User: The target is RelE, the toxin of a bacterial addiction module, or possibly one domain of it. Where does this antibody Fv meet it?

Target sequence: MYKVYRTETFDRRFRKLSNEEQKQIELIEQQLKINPFVGKPLGYKFFREKKIKGKRLYYLVYENIVLVLLVGLSDKKDQQATINLIKNRIPEYYDAVKKAIKED

Starting antibody: VH: EVQLVQSGAEVKKPGSSVKVSCKASGYTFTIYGTNWVRQAPGQGLEWMGEIIPLFDFTFYAQKFQGRVTITADKSTSTAYMELSSLRSEDTAVYYCARDPISSEKFGVLDYWGQGTTVTVSS VL: DIQMTQSPSSLSASVGDRVTITCRISENIYDELAWYQQKPGKAPKLLIYAADKLEDGVPSRFSGSGSGTDFTLTISSLQPEDFATYYCQHKYDSILTFGQGTKLEIK

Modelled complex:
């Protein structure tokens, strides 16, 4: 079973969402614990998206450490900008996850 | 200055193996994907696989699964591609190329090695 | 698996001509398509990434367009050094796929 984590940025955005949107994301998190590859790949197997009503959820899959990191949300109009932001931070995301696991 | 320098040409017999090296310089090797692409005479480009040392991830084209092994030595910034059970159809130029996975060029091969000719003949 | 169809397979043109090469993909890939040029005996060279972004050092007569499933490489005024083979490329689910190539020959 995969551990599912959120970045601080993702969690802040999550807390501002409607109750309906939050429930949809929580259901997705449970789904990703069982099979993190259900989302559409964005180039690599480890970078994926899931559709929710009116938005896209973006996440990274670290198979080697059995972990999913939720890294972004976008509206329809912000999809490419959000994807590009995530692409530019991929090594930083992994470094942060590695440090968090070592401290566990 | 980004460079990918490959090992020299090889002549091999059917049933043997070949291991081609690709030494990277001018960039942080571990945070880029190193890809292997071959081209048989008169043919198009054929992707074989990729290694991303940062994650210790390796990906293979289905056609080569079981015959190709891609590795990297982080201390020397060198990637290797080994193809086993060689056949005459494996005669090709073998290229390494990098994917800048942390940029807008994500999934693209921006720099290529010079190529290594492998000839398989009896 | 992603299917990529590049057309035409070969093309004859004269210096000064406008040339268009197309690439069609079986899946919506947003803008994640690249174009390469390859001359005989040389490694491929990146021309265009992200559908329409020109790689540094590539002449402005090269341009890319398209999104989703249909993409185009255009050479606005063909030069003698542009006679080469052109490939489109995409990566999906960590699998990298090239189009079959378009050989551009001098008429």
């Amino acid at each position: 079973m995969y551990k599912v984590y959120r970045t601080e940025t993702f969690d802040r955005r999550f807390r501002k969402l409607s109750n309906e949107e939050q429930k949809q994301i929580e259901l997705i998190e449970q789904q990703l614990k069982i099979n993190p590859f259900v989302g559409k790949p964005l180039g690599y197997k480890f970078f994926r998206e899931k559709k929710i009503k009116g938005k896209r959820l973006y996440y990274l899959v670290y198979e080697n450490i059995v972990l999913v990191l939720l890294v972004g949300l976008s509206d329809k109009k912000d999809q490419q900008a959000t994807i590009n932001l995530i692409k530019n931070r991929i090594p930083e995301y992994y470094d942060a996850v590695k440090k968090a696991i070592k401290e566990d | 200055e980004v460079q990918l320098v490959q090992s020299g040409a090889e002549v091999k017999k059917p049933g043997s193996s070949v291991k081609v090296s690709c030494k990277a310089s001018g960039y942080t090797f571990t945070i880029y994907g190193t890809n292997w692409v071959r081209q048989a005479p008169g043919q198009g480009l054929e992707w074989m696989g990729e290694i991303i040392p940062l994650f210790d991830f390796t990906f293979y084209a289905q056609k080569f699964q079981g015959r190709v092994t891609i590795t990297a030595d982080k201390s020397t910034s060198t990637a290797y591609m080994e193809l086993s059970s060689l056949r005459s159809e494996d005669t090709a130029v073998y290229y390494c190329a990098r994917d800048p996975i942390s940029s807008e060029k994500f999934g693209v091969l921006d720099y290529w090695g010079q190529g290594t000719t492998v000839t398989v003949s009896s | 698996d992603i299917q990529m169809t590049q057309s035409p397979s070969s093309l004859s043109a004269s210096v000064g001509d406008r040339v268009t090469i197309t690439c069609r993909i079986s899946e919506n890939i947003y803008d994640e398509l690249a174009w390469y040029q390859q001359k005989p005996g040389k490694a491929p060279k990146l021309l265009i990434y992200a559908a329409d972004k020109l790689e540094d050092g590539v002449p402005s007569r090269f341009s890319g367009s398209g999104s989703g499933t249909d993409f185009t490489l255009t050479i606005s005024s063909l030069q003698p050094e542009d006679f080469a083979t052109y490939y489109c490329q995409h990566k999906y689910d960590s699998i990298l796929t090239f189009g079959q190539g378009t050989k551009l020959e001098i008429k």

Expert: The site spans the target's loop from L42 to F46, neighboring strands, and a helical stretch from Q79 to Y94. Numbering runs sequentially along each chain, not by an antibody scheme. None of these antibodies has been made or assayed, so every structure and binding effect is a prediction.

User: What does heavy-chain E104L do?

Expert: It is predicted to bind far worse than the start. This CDR-H3 glutamate only grazes target N88, and the leucine mutant cannot be placed reliably. Losing an acid near target K87 might matter, but the contacts do not explain so large a drop.

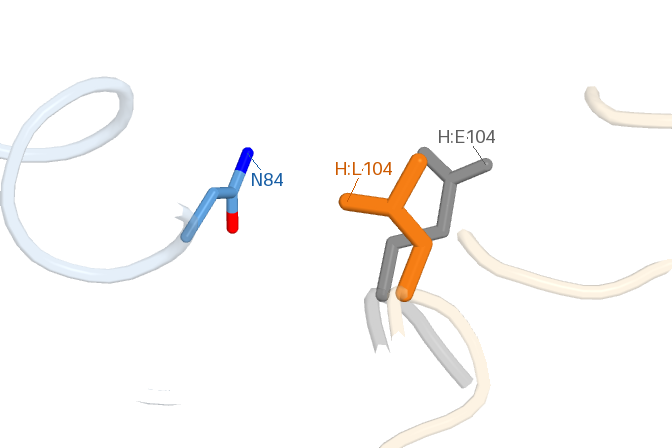
Heavy-chain E104L near target N84, with the old side chain gray, the new one orange and target residues blue. In every panel, a dashed line is a polar contact in that particular model; the description keeps to bonds found in a majority of the models.

User: What about heavy-chain I101L with light-chain D31N?

Expert: The pair is strongly disfavored by the calculation. Heavy-chain I101 rests against target Y44, while light-chain D31 brushes target Q80. Both changes look mild, one moving a branch and the other removing a charge, yet no dependable pose emerges. Neither can be blamed alone.

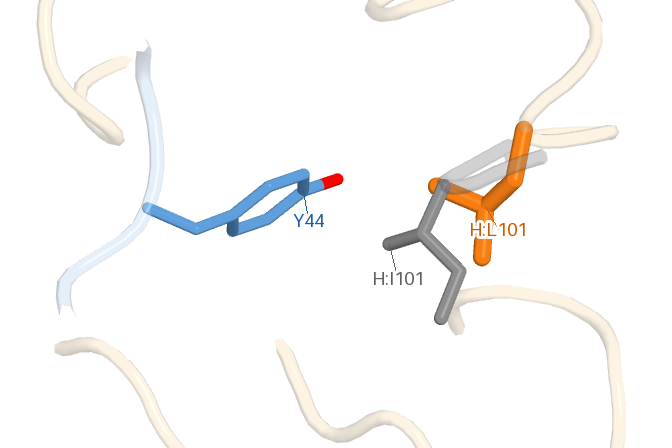
Heavy-chain I101L beside target Y44.

User: And heavy-chain F55S, F57M and F106V together?

Expert: This mutant is a far poorer predicted binder, with no trustworthy pose. In CDR-H2, F55 lies against target F46, Y62, I90 and Y94, and F57 against target F46 and N64. F106 in CDR-H3 meets target Y44, F47, K87 and I90. Removing all these rings probably strips away too much hydrophobic packing.

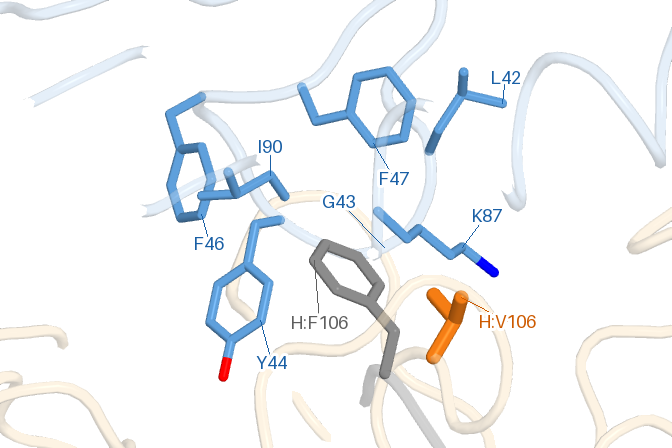
Heavy-chain F106V laid onto the earlier design's pose, among target Y44, F47, K87 and I90.

User: How do heavy-chain P53L and S103G fare?

Expert: They are predicted to improve binding, and this mutant becomes the best design so far. Position 53 has no lasting target contact either way. S103 only skims target K87 and N88, whereas G103 forms a backbone-to-backbone hydrogen bond with K87, perhaps helped by glycine's flexibility. Heavy-chain P100 gains a backbone hydrogen bond to target Y44, while heavy-chain E50 loses hold of that tyrosine. Credit cannot be divided between the changes.

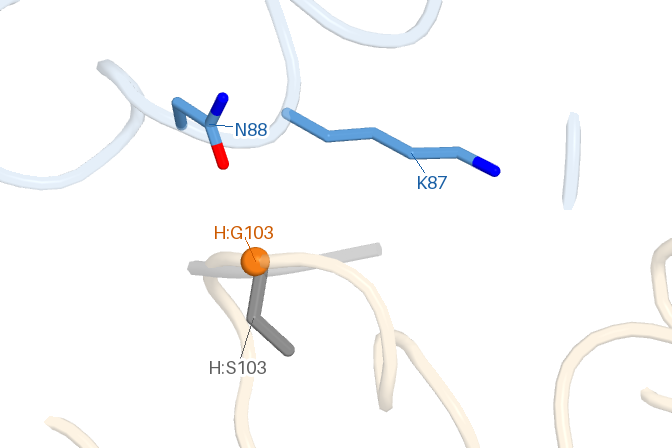
Heavy-chain S103G beside target K87 and N88.

User: On that design, what follows from heavy-chain G103R and G107I plus light-chain S94D?

Expert: The mutant underperforms badly in silico, and its placement is uncertain. Heavy-chain G103 makes the bond to target K87, and G107 just reaches target Y44. Light-chain S94, in CDR-L3, hydrogen-bonds to the backbone of target G43 and K45. Bulk or charge at such close quarters may be hard to accommodate.

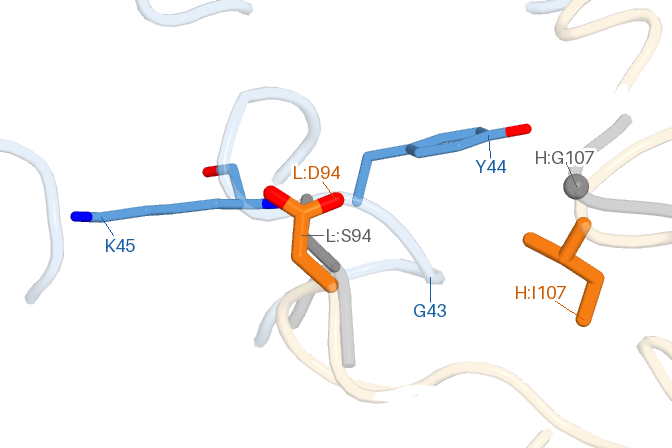
Light-chain S94D and heavy-chain G107I around target G43, Y44 and K45.

User: Take heavy-chain F57R and D99R with light-chain S94N.

Expert: Together they are predicted to impair binding severely, leaving no credible pose. Heavy-chain F57 had been lying against target K45 and F46, heavy-chain D99 hydrogen-bonding to target Y44, and light-chain S94 gripping the same loop. Long, positive arginines may suit this lysine-bearing stretch poorly, though no change is isolated.

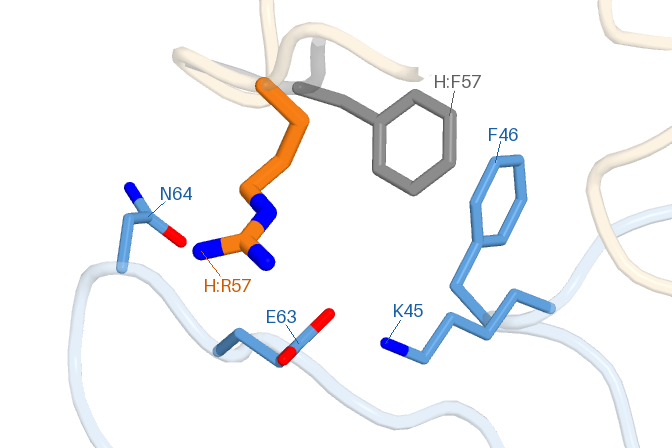
Heavy-chain F57R laid onto the earlier design's pose, near target K45, F46, E63 and N64.

User: What does heavy-chain G107I do alone?

Expert: It is predicted to bind worse than the best design so far. Isoleucine presses against target G43 and Y44, where glycine hardly made contact. However, heavy-chain P100 and F55 lose their backbone hydrogen bonds to target Y44 and N64, respectively. The added bulk seems to unsettle its neighbors, so more contact at one position need not help.

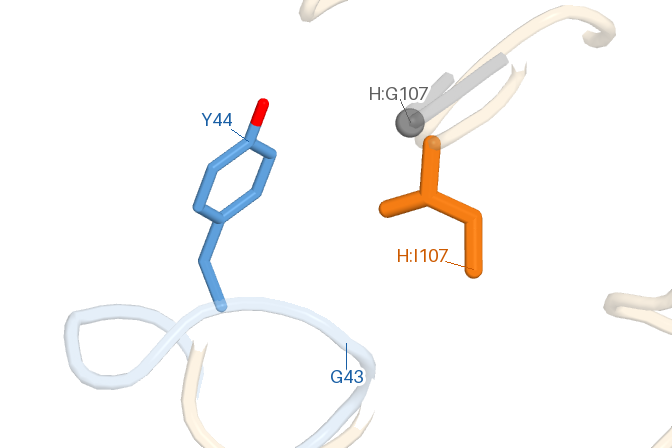
Heavy-chain G107I beside target G43 and Y44.

User: And light-chain E32L?

Expert: The calculation favors it, making this the best design so far. The CDR-L1 glutamate gives up a salt bridge with target K87, and leucine settles against target L42. Nearby, light-chain Y30 gains contact with L42 and a hydrogen bond to target E49, and light-chain N28 a backbone bond to target K40. Hydrophobic contact appears more valuable here than an ion pair, which must compete with water.

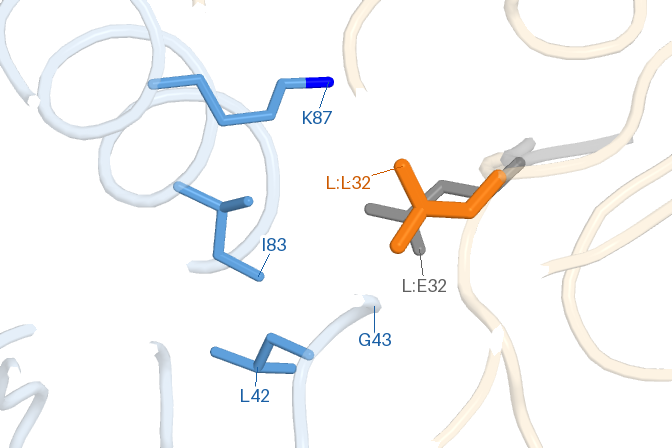
Light-chain E32L among target L42, G43, I83 and K87.

User: With that kept, how do heavy-chain L54G, I101A and G103F do?

Expert: They make a much poorer predicted binder, without a reliable pose. L54 covers target P91 and Y94, I101 touches target Y44 and P91, and G103 bonds to the backbone of target K87. The mutant plausibly leaves gaps around P91 while crowding the approach to K87.

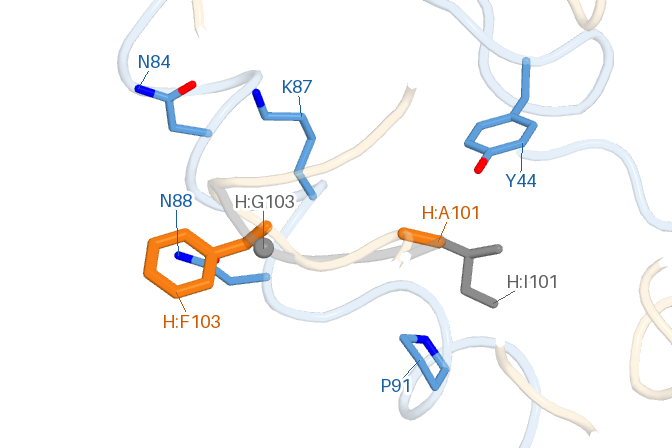
Heavy-chain G103F and I101A laid onto the earlier design's pose, near target Y44, K87 and P91.

User: What about heavy-chain F57E, D99A and E104D?

Expert: This mutant outperforms the best design so far in silico and takes its place. The contacts do not readily explain why. Position 57 trades contact with target F46 for a like charge near target E63, A99 loses the aspartate's hydrogen bond to target Y44, and D104 remains peripheral. Heavy-chain E50 does regain its bond to Y44, possibly replacing D99 as a partner. All three changes carry forward, though each need not be helpful.

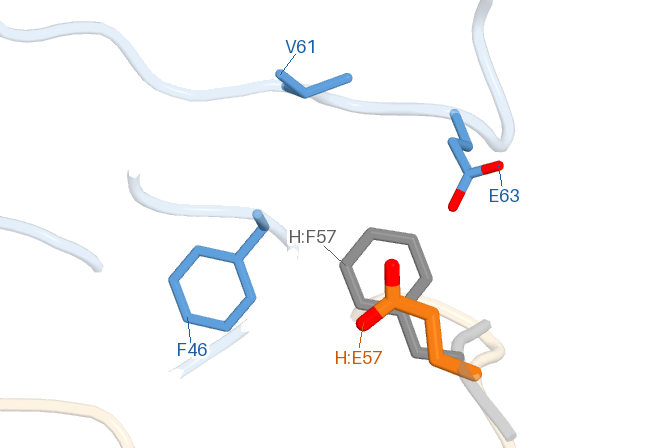
Heavy-chain F57E near target F46, V61 and E63.

User: And heavy-chain I52A with F106N?

Expert: They are predicted to bind far worse. I52 leans on target Y44, but alanine has no consistent contact. N106 still meets target Y44 and K87 but loses the phenylalanine's reach to F47 and I90, and heavy-chain P100 loses its bond to Y44. Smaller or more polar side chains probably leave this hydrophobic surface underfilled.

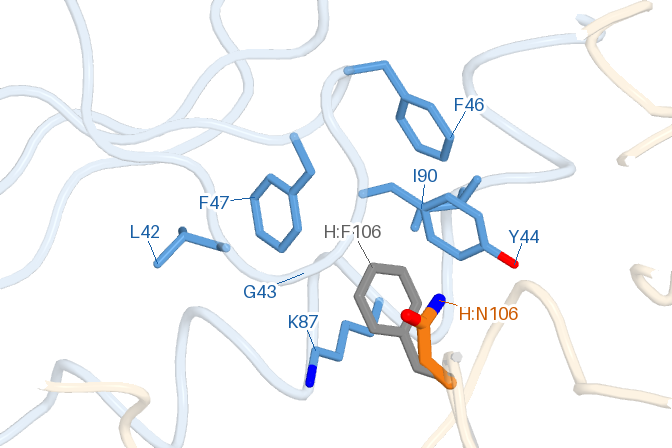
Heavy-chain F106N among target Y44, F47, K87 and I90.

User: What happens with light-chain E27D?

Expert: Predicted binding is about the same, so the change is not kept. Glutamate lies against target K40, and the shorter aspartate forms a salt bridge with it. Either acid appears adequate at this edge of the site.

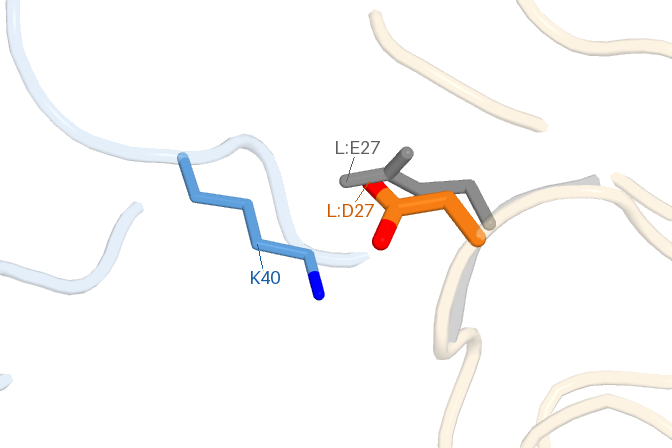
Light-chain E27D beside target K40.

User: How about light-chain S94W?

Expert: It is disfavored by the calculation. Serine hydrogen-bonds to the backbone of target G43 and K45, whereas tryptophan only brushes K45. Light-chain D93 picks up a backbone bond to K45, but heavy-chain E50 and light-chain K91 both lose their bonds to target Y44. The large ring probably disturbs the fit around the loop.

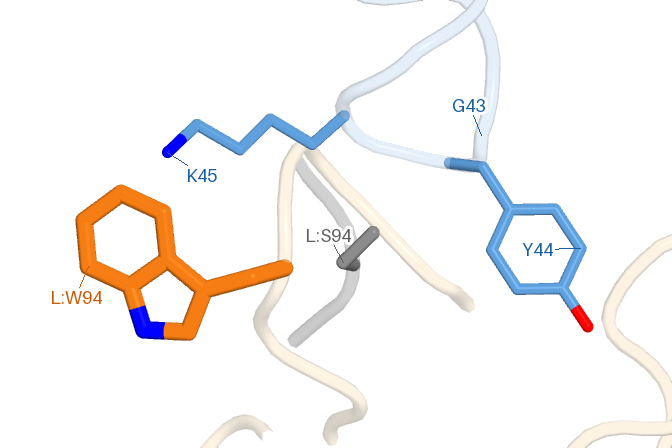
Light-chain S94W beside target G43, Y44 and K45.

User: Consider heavy-chain I52G and S102Y with light-chain Y30R.

Expert: That combination is predicted to impair binding greatly, and no convincing pose results. Heavy-chain I52 touches target Y44, and heavy-chain S102 touches target P91. Light-chain Y30 spans target L42 and I83 while hydrogen-bonding to target E49 and Q79. Arginine may struggle to copy that blend of ring and hydroxyl, but the other changes could matter as much.

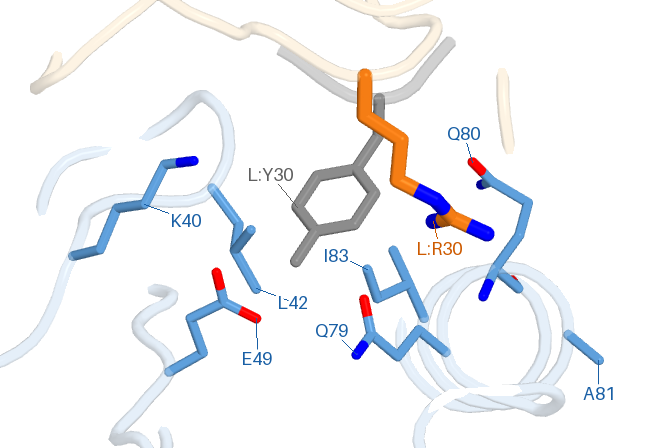
Light-chain Y30R laid onto the earlier design's pose, near target L42, E49, Q79 and I83.

User: What do heavy-chain F55L and D104E give?

Expert: The mutant performs about equally in silico and is not adopted. Leucine keeps the phenylalanine's contacts with target F46 and Y62 but loses Y94, while heavy-chain S102 gains target I90. Either acid at 104 only skims target K87 and N88. A sizable aliphatic side chain seems tolerable at 55, at least in this pairing.

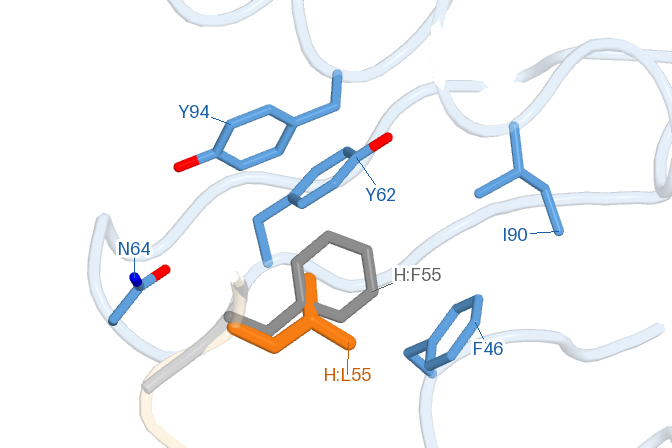
Heavy-chain F55L among target F46, Y62, I90 and Y94.

User: And light-chain L32F with K91R?

Expert: The calculation shows no clear preference, so the best design so far stands. F32 extends the leucine's contact with target L42 to G43, I83 and K87. R91 stays against target G43 and Y44 but lacks the lysine's hydrogen bond to Y44, and heavy-chain P100 loses its own. Gains and losses may cancel.

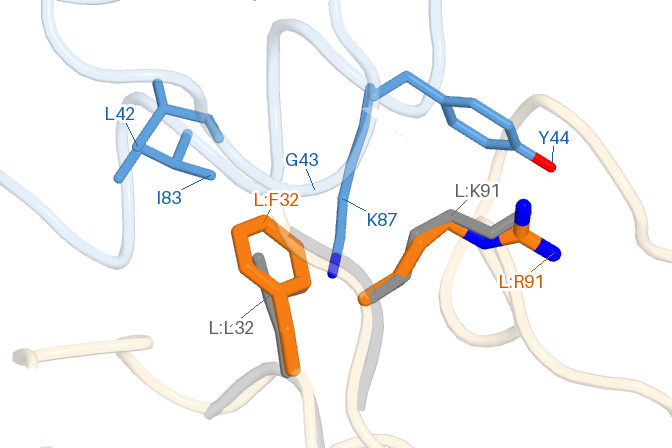
Light-chain L32F and K91R around target L42, G43, Y44, I83 and K87.

User: Which design is best overall?

Expert: The one combining heavy-chain P53L, F57E, D99A, S103G and E104D with light-chain E32L. It is predicted to bind far better than the start, with a confidently modelled interface.

Final antibody: VH: EVQLVQSGAEVKKPGSSVKVSCKASGYTFTIYGTNWVRQAPGQGLEWMGEIILLFDETFYAQKFQGRVTITADKSTSTAYMELSSLRSEDTAVYYCARAPISGDKFGVLDYWGQGTTVTVSS VL: DIQMTQSPSSLSASVGDRVTITCRISENIYDLLAWYQQKPGKAPKLLIYAADKLEDGVPSRFSGSGSGTDFTLTISSLQPEDFATYYCQHKYDSILTFGQGTKLEIK

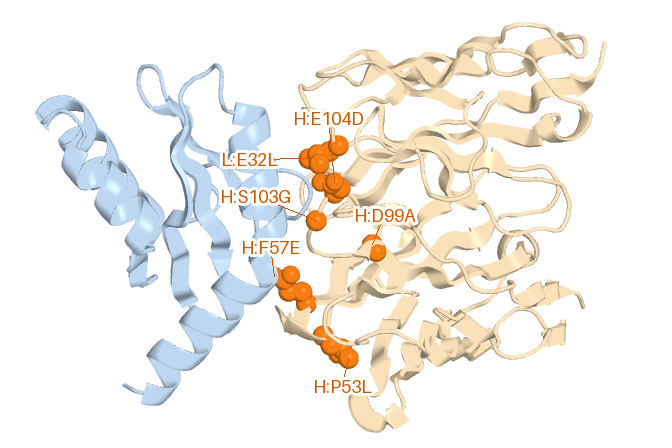
The whole final complex, with the target pale blue, the antibody pale orange and side chains that differ from the start as orange spheres.

User: What does this target want from a binder?

Expert: The predictions favor a close fit around target Y44, with hydrophobic support from heavy-chain I52, I101 and F106, and hydrogen bonds from heavy-chain E50, the heavy-chain P100 backbone and light-chain K91. Small residues suit the approach to that loop, namely glycine at heavy-chain 107 and serine at light-chain 94.

Around the loop, they favor substantial hydrophobic side chains at heavy-chain 54 and 55 for the patch of target F46, Y62 and Y94, and at light-chain 32 for target L42. The best design also has light-chain Y30 linking target E49 and Q79, light-chain D93 pairing with target R48, and heavy-chain G103 meeting the backbone of target K87, though none of these is varied alone.

They argue against adding bulk beside target G43 and Y44, shrinking several hydrophobic residues at once, or replacing the acid at heavy-chain 104 with leucine. An extra contact or salt bridge is not, by itself, a sign of better predicted binding.